How does a protein get a grip on a surface where greasy side chains, charges and exposed loop backbone lie side by side? That was the problem posed by this site on a DUF4219 domain-containing protein from Verticillium, and the binder facing it was a nanobody. All structures and binding effects here were estimated by modelling, and none was tested by experiment.

The target's sequence was: MATIAYEPLPQLRGPQNYRVWKARMHQVLASQGLIDRLQGNDSYYDSSAQHLDALALQAAEQRAFALLLASISDQVLERLLYLGWSSDSRNAFLLWKAVEELSARGML

The nanobody started as: EVQLVESGGGLVQPGGSLTLSCAASGFTFSSSDMAWYRQAPGKKRELVAYIYRNGLTVYMDSVKGRFTISRDNAKNSVYLQMNSLRAEDTAVYYCAKDKNSDTYGLGASNFYWGQGTLVTVSS

Predicted structure:
């Protein structure tokens, strides 16, 4: 496991730093073995059928989501909430892609 | 009780288009996040597109630019417009309602599911 621990998380502040933030957060998640949480397909699981594997996957999802959320400034987060994003869907892939969509619409 | 009824599947040639519909009942649709998933034979069910209650959309890269998810709160319905269809889009497509539970991830237990509609892309 990589031991890149606790460098300051990059902070997404707006469109000016989106590309750099995206690249750096990709590396943060990769260094912690969490890059698969950004691919959607690997987030799908049936926790009732594979209890131990499901617990490990859920912990990875929780960590990836927490890191991503912590890397988003309050200003960007308020825009996500305004546009309908909700932390009720606690999924790193959805958050990652929601930010990408915001950028594509010119609304960061 | 949550009910989701998909329609609009069928046989289509490569490059063709289809619109899938999902009629929802048994919950407050306008405050719910919705999704389309698909499952090809022998494969795991995978997310296709997700739409938040206020209309924000998320797509898998494999369908972005070709598929459009939309919702109509007045009709309690969610749609998937599929354009430029390819053989690899062949699957059973499922409408899904996010339970918004305390668990993390996009696993099967996080959603209520419809019964599915088959899309076959074949020449």
């Amino acid at each position: 496991m990589a031991t890149i621990a606790y460098e300051p998380l990059p902070q997404l502040r707006g469109p000016q730093n989106y590309r750099v933030w995206k690249a750096r957060m990709h590396q943060v998640l990769a260094s912690q073995g969490l890059i698969d949480r950004l691919q959607g397909n690997d987030s799908y699981y049936d926790s009732s059928a594979q209890h131990l594997d499901a617990l490990a996957l859920q912990a990875a999802e929780q960590r990836a989501f927490a890191l991503l959320l912590a890397s988003i400034s309050d200003q960007v987060l308020e825009r996500l909430l305004y546009l309908g994003w909700s932390s009720d869907s606690r999924n790193a892939f959805l958050l990652w892609k929601a930010v990408e969509e915001l950028s594509a619409r010119g609304m960061l | 009780e949550v009910q989701l009824v998909e329609s609009g599947g069928g046989l289509v040639q490569p490059g063709g288009s289809l619109t899938l519909s999902c009629a929802a009942s048994g919950f407050t649709f306008s405050s719910s996040d919705m999704a389309w998933y698909r499952q090809a034979p022998g494969k795991k069910r995978e997310l296709v597109a997700y739409i938040y209650r206020n209309g924000l959309t998320v797509y898998m890269d494999s369908v972005k630019g070709r598929f459009t998810i939309s919702r109509d709160n007045a009709k309690n319905s969610v749609y998937l417009q599929m354009n430029s269809l390819r053989a690899e889009d062949t699957a059973v497509y499922y409408c899904a309602k996010d339970k918004n539970s305390d668990t993390y991830g996009l696993g099967a237990s996080n959603f209520y599911w419809g019964q599915g509609t088959l899309v076959t892309v074949s020449s």

Numbering ran sequentially along each chain, with no antibody scheme. At the start, the binder's CDR2 lay against the target's loop around Trp85 and the following helix, while CDR3 reached toward target Ser89, Arg90 and Glu61. Each mutant was made from the best design so far, the reference, and compared with it.

We begin in CDR3, with aspartate 98 to glutamate. The aspartate had hydrogen-bonded to target Ser89. The predicted effect was neutral for binding. Glutamate rested against Ser89 without that bond, so a longer acid apparently offered no advantage, and the starting design remained the reference.

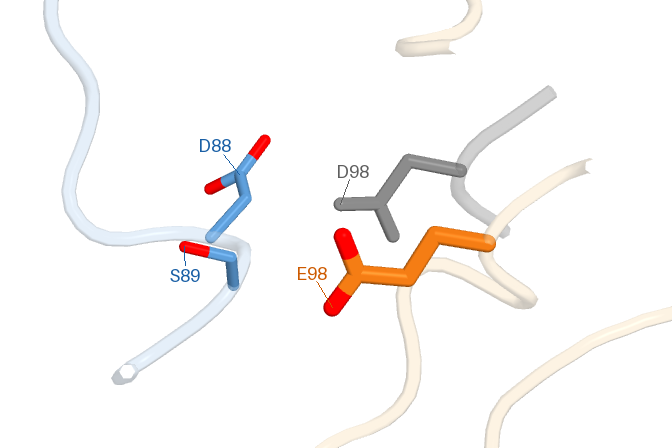
Aspartate 98 to glutamate is shown with the old side chain in gray, the new in orange, and target Asp88 and Ser89 in blue. In every panel, a dashed line is a polar contact in that particular model; the text counts only contacts that most of the models share.

In CDR2, asparagine 54 to glycine removed a side chain that had leaned on target Gly84. This was predicted to stabilize the complex, and the mutant became the reference. Glycine only grazed target Leu83 and Gly84, but binder Leu56 gained contact with Leu83. Perhaps the smaller residue let the two loops settle together.

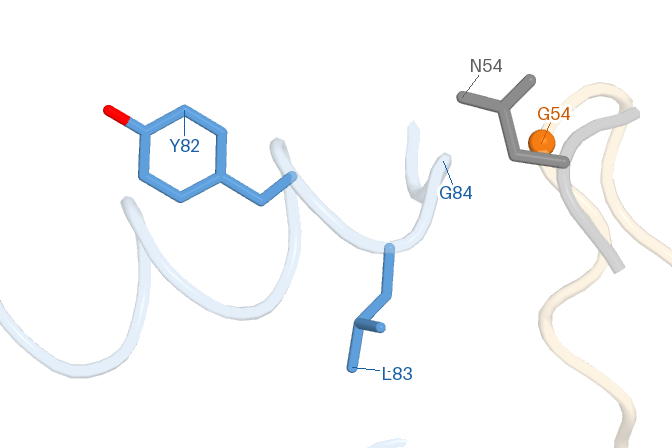
Asparagine 54 to glycine appears beside target Tyr82, Leu83 and Gly84.

Aspartate 98 to phenylalanine replaced an acid that by then only brushed target Ser89. What this did to modelled binding was improve it, and the mutation was kept. The ring lay against target Asp88 and Ser89, suggesting that a nonpolar group suited this spot better than a negative charge beside the target's own.

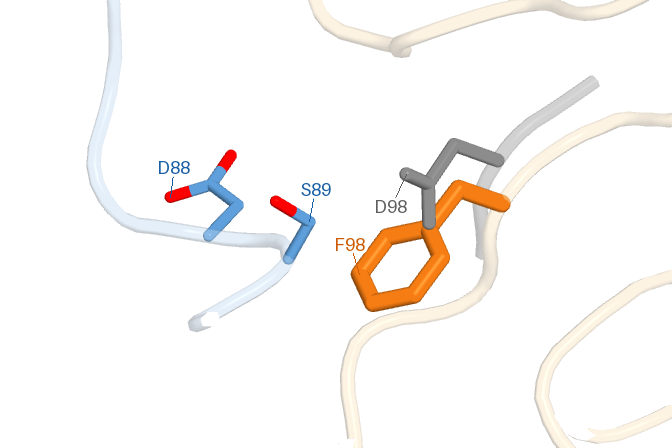
Aspartate 98 to phenylalanine appears with target Asp88 and Ser89.

Serine 109 to glutamate changed a CDR3 residue with no lasting target contact. The computed effect was neutral, and the reference stood. Glutamate scarcely reached target Gln58, probably staying too peripheral to matter.

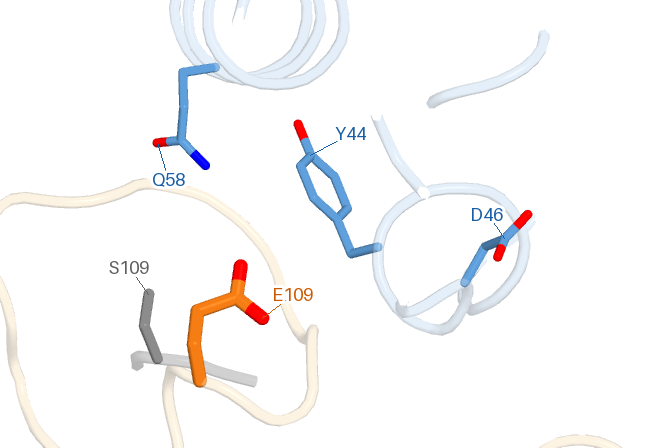
Serine 109 to glutamate appears near target Tyr44, Asp46 and Gln58.

Phenylalanine 98 to leucine exchanged the ring lying on target Asp88 and Ser89 for a branched hydrocarbon. Predicted stability was about unchanged, so phenylalanine stayed. Leucine touched the same pair, which suggested that nonpolar bulk sufficed without aromaticity.

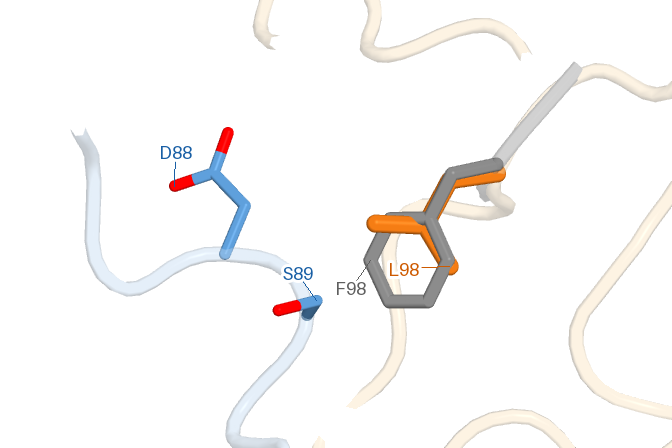
Phenylalanine 98 to leucine is drawn with target Asp88 and Ser89.

Valine 58 to phenylalanine enlarged a CDR2 side chain seated against target Leu94, Lys97 and Ala98. Predicted binding fell sharply, and valine was retained. The ring contacted target Phe93, Leu94 and Lys97, while binder Tyr52 lost its hydrogen bond to target Trp85 and its contact with Ser86. The likely trouble was excess bulk against the helix, disturbing the neighboring CDR2 contacts.

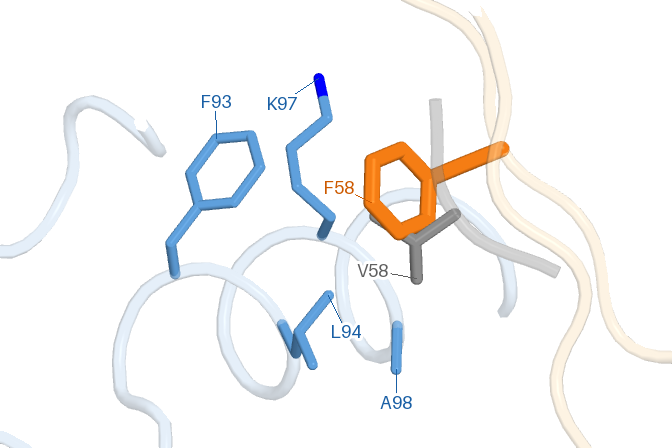
Valine 58 to phenylalanine appears with target Phe93, Leu94, Lys97 and Ala98.

Next door, threonine 57 to glycine removed a side chain that had no consistent partner on the target. The predicted effect was favorable, making this the new reference. Glycine hardly touched target Glu101, but binder Tyr52 gained a hydrogen bond to the backbone of target Leu94, and binder Arg53 settled against target Ser86 and Asp88. Some other contacts were lost, including binder Phe98 with target Asp88. Extra backbone freedom may have let CDR2 seat itself better.

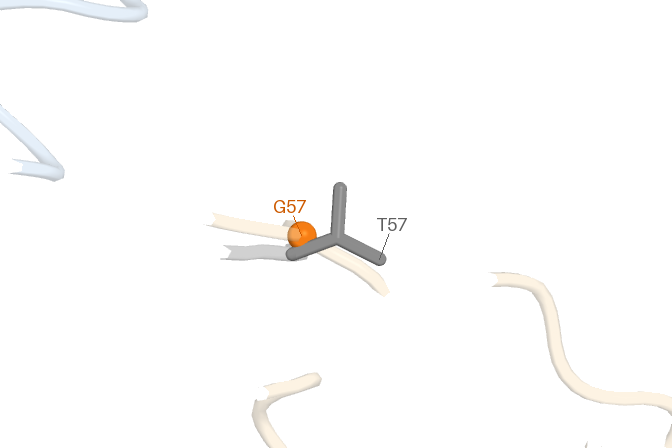
Threonine 57 to glycine is shown with no target residue near enough to draw.

Tyrosine 52 to asparagine altered a CDR2 residue that had rested on target Trp85 and Ser86 and hydrogen-bonded to Trp85 and the Leu94 backbone. This destabilized the modelled complex and was set aside. Asparagine instead bonded to the backbone of target Leu83 and touched Gly84, while binder Arg53 lost its packing. The short amide probably could not span the gap from loop to helix.

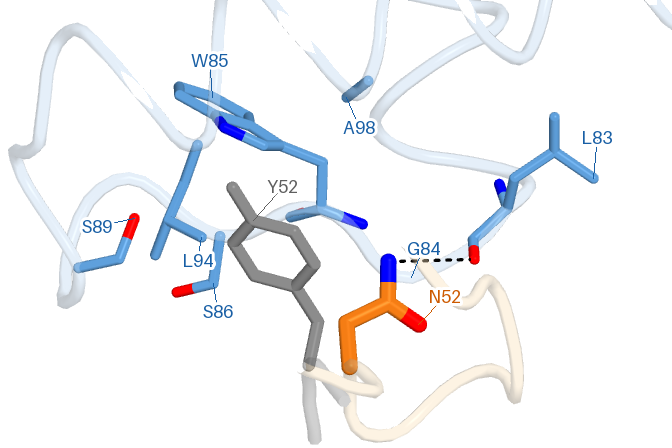
Tyrosine 52 to asparagine appears among target residues including Leu83, Gly84, Trp85, Ser86 and Leu94.

In CDR3, aspartate 102 to glutamine neutralized a residue that only skimmed target Arg90 in the reference. It did essentially nothing to predicted binding and was not kept. Glutamine made a backbone-mediated hydrogen bond with Arg90. Although the aspartate had formed a salt bridge there in the starting design, its charge seemed dispensable.

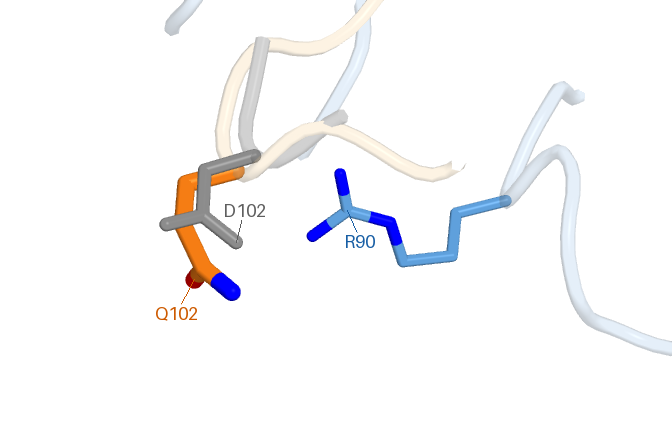
Aspartate 102 to glutamine is drawn beside target Arg90.

Phenylalanine 98 to aspartate put the starting residue back where the ring had been touching target Ser89. The computed effect was unfavorable, so phenylalanine remained. Aspartate hydrogen-bonded to Ser89, but binder Tyr52 lost its bond to target Leu94. One hydrogen bond may not have repaid the cost of holding an acid near target Asp88.

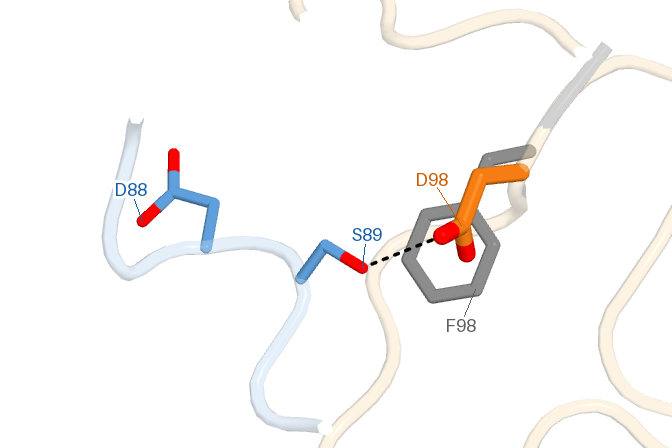
Phenylalanine 98 to aspartate appears with target Asp88 and Ser89.

Tyrosine 104 to phenylalanine took the hydroxyl from a CDR3 ring lying against target Gln58, Glu61, Gln62 and Arg90. This left the modelled complex about as stable, and the reference held. Phenylalanine preserved a backbone-mediated hydrogen bond with Gln58 and the packing against the other residues, so the hydroxyl apparently contributed little.

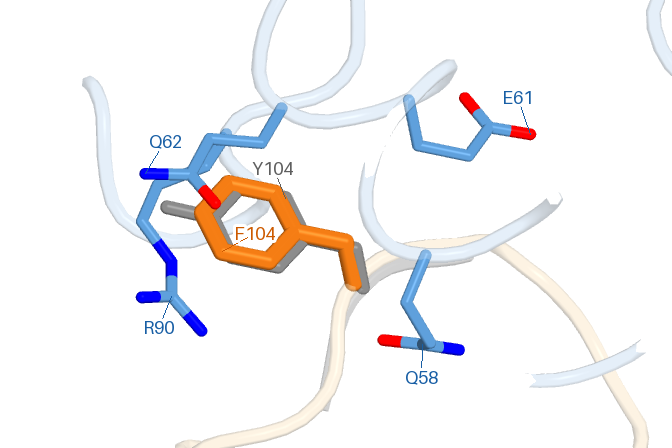
Tyrosine 104 to phenylalanine appears with target Gln58, Glu61, Gln62 and Arg90.

Tyrosine 52 to aspartate replaced the ring that linked target Trp85, Ser86 and Leu94. It reduced predicted binding, and tyrosine stayed. Aspartate still touched Trp85 and bonded to the Ser86 backbone, but lacked tyrosine's bonds to Trp85 and Leu94. As with asparagine, a small polar group seemed unable to supply the ring's reach and surface.

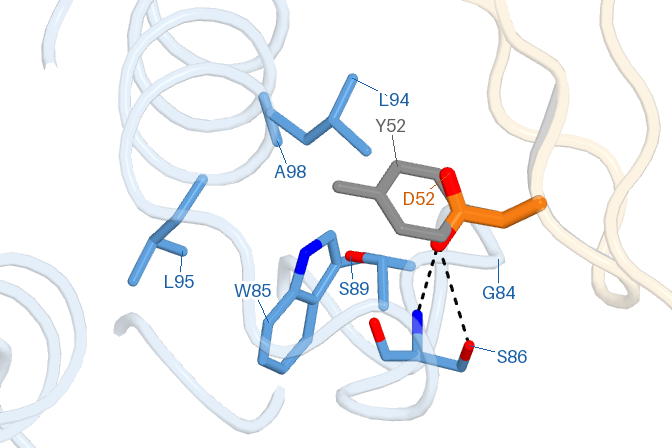
Tyrosine 52 to aspartate appears among target residues including Trp85, Ser86 and Leu94.

Threonine 103 to arginine added a positive charge where CDR3 had made only glancing contact with target Gln58. The predicted effect was neutral, and threonine was retained. Arginine formed a backbone-mediated hydrogen bond with target Arg90, while the backbone bond between binder Gly54 and target Gly84 disappeared, possibly an even trade.

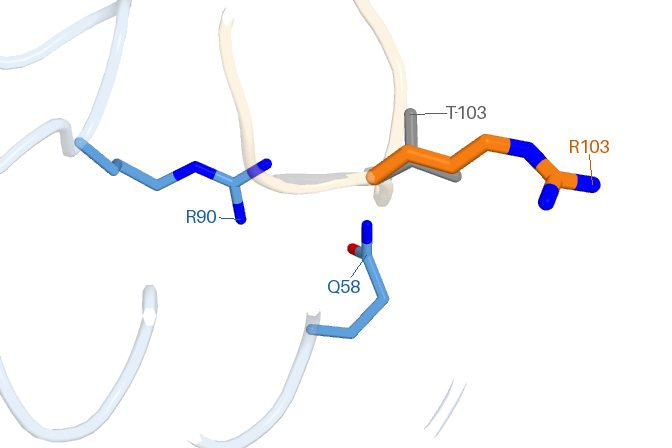
Threonine 103 to arginine is drawn with target Gln58 and Arg90.

Glycine 105 to leucine added a side chain where CDR3 had just brushed target Glu61 and Asn91. Computed stability was essentially unchanged, as was the reference. Leucine nestled against target Leu57, Gln58 and Glu61, but binder Arg53, Gly54 and Phe98 each gave up contact. Gains and losses may have cancelled.

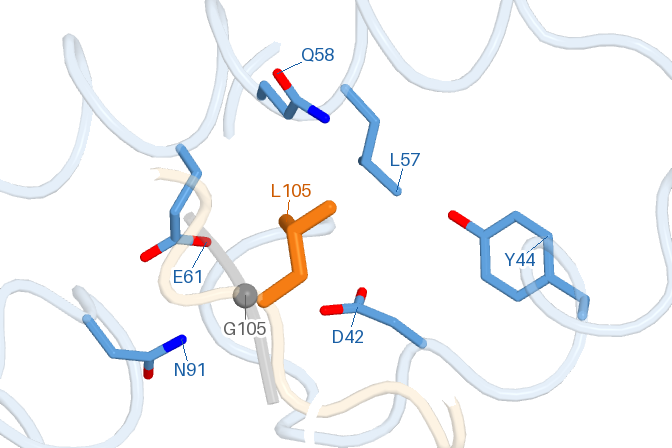
Glycine 105 to leucine appears among target residues including Leu57, Gln58, Glu61 and Asn91.

Arginine 53 to serine shortened a CDR2 residue that had lain along target Ser86 and Asp88, forming a salt bridge with the latter. This lowered predicted binding, so arginine was kept. Serine found no stable partner, and binder Tyr52 and Gly54 lost hydrogen bonds too. Arginine's length and charge probably both engaged the target's acid and steadied the surrounding loop.

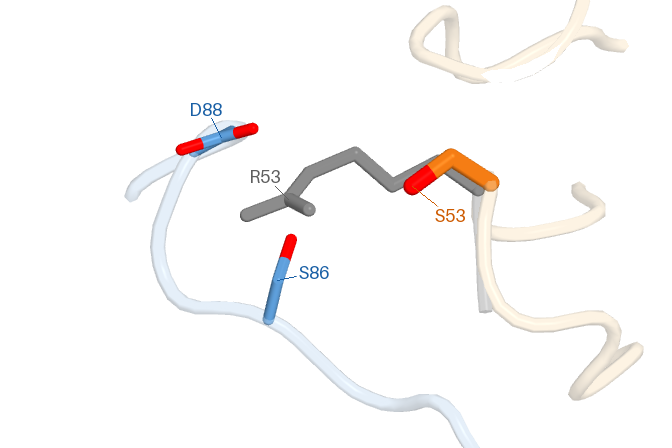
Arginine 53 to serine appears with target Ser86 and Asp88.

Alanine 108 to tryptophan enlarged a CDR3 residue at the fringe of target Tyr45. The modelled effect was neutral, and alanine stayed. Even tryptophan merely grazed Tyr45, so its added surface presumably went unused.

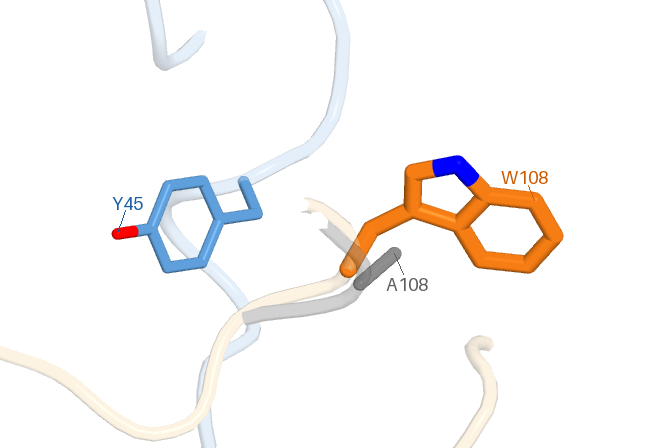
Alanine 108 to tryptophan is drawn beside target Tyr45.

The best design overall therefore carried asparagine 54 to glycine, threonine 57 to glycine and aspartate 98 to phenylalanine. It ranked far above the start in predicted binding, and its interface was modelled with confidence.

Its sequence was: EVQLVESGGGLVQPGGSLTLSCAASGFTFSSSDMAWYRQAPGKKRELVAYIYRGGLGVYMDSVKGRFTISRDNAKNSVYLQMNSLRAEDTAVYYCAKFKNSDTYGLGASNFYWGQGTLVTVSS

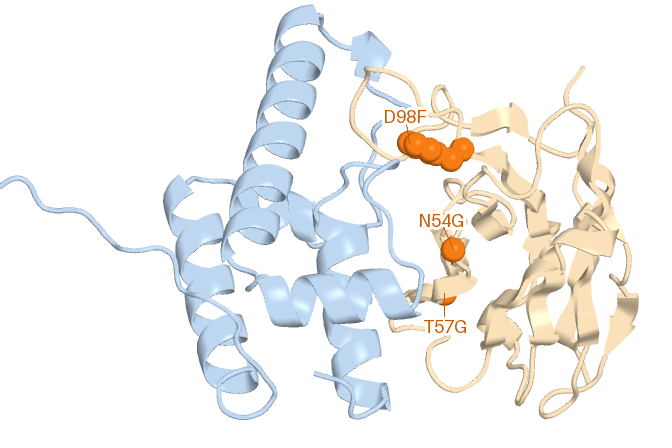
The whole final complex is shown with the target in pale blue, the binder in pale orange, and side chains differing from the start as orange spheres.

So what did this target want? The predictions favored a closely seated CDR2, with tyrosine at 52 bridging target Trp85 and Leu94, arginine at 53 pairing with target Asp88, compact valine at 58 against the helix, and glycines at 54 and 57. In CDR3 they favored a nonpolar residue at 98, phenylalanine or leucine, and accepted either ring tried at 104. Binder Leu47, Tyr50, Leu56, Met60 and Leu106 supplied further packing, and binder Asp61 and Lys64 paired with target Lys97 and Glu100, though no mutant probed these.

Added bulk or altered charge at binder positions 102, 103, 105, 108 and 109 brought no clear predicted gain. What the predictions argued against was a short polar residue at 52 or 53, a large ring at 58, and an acid at 98.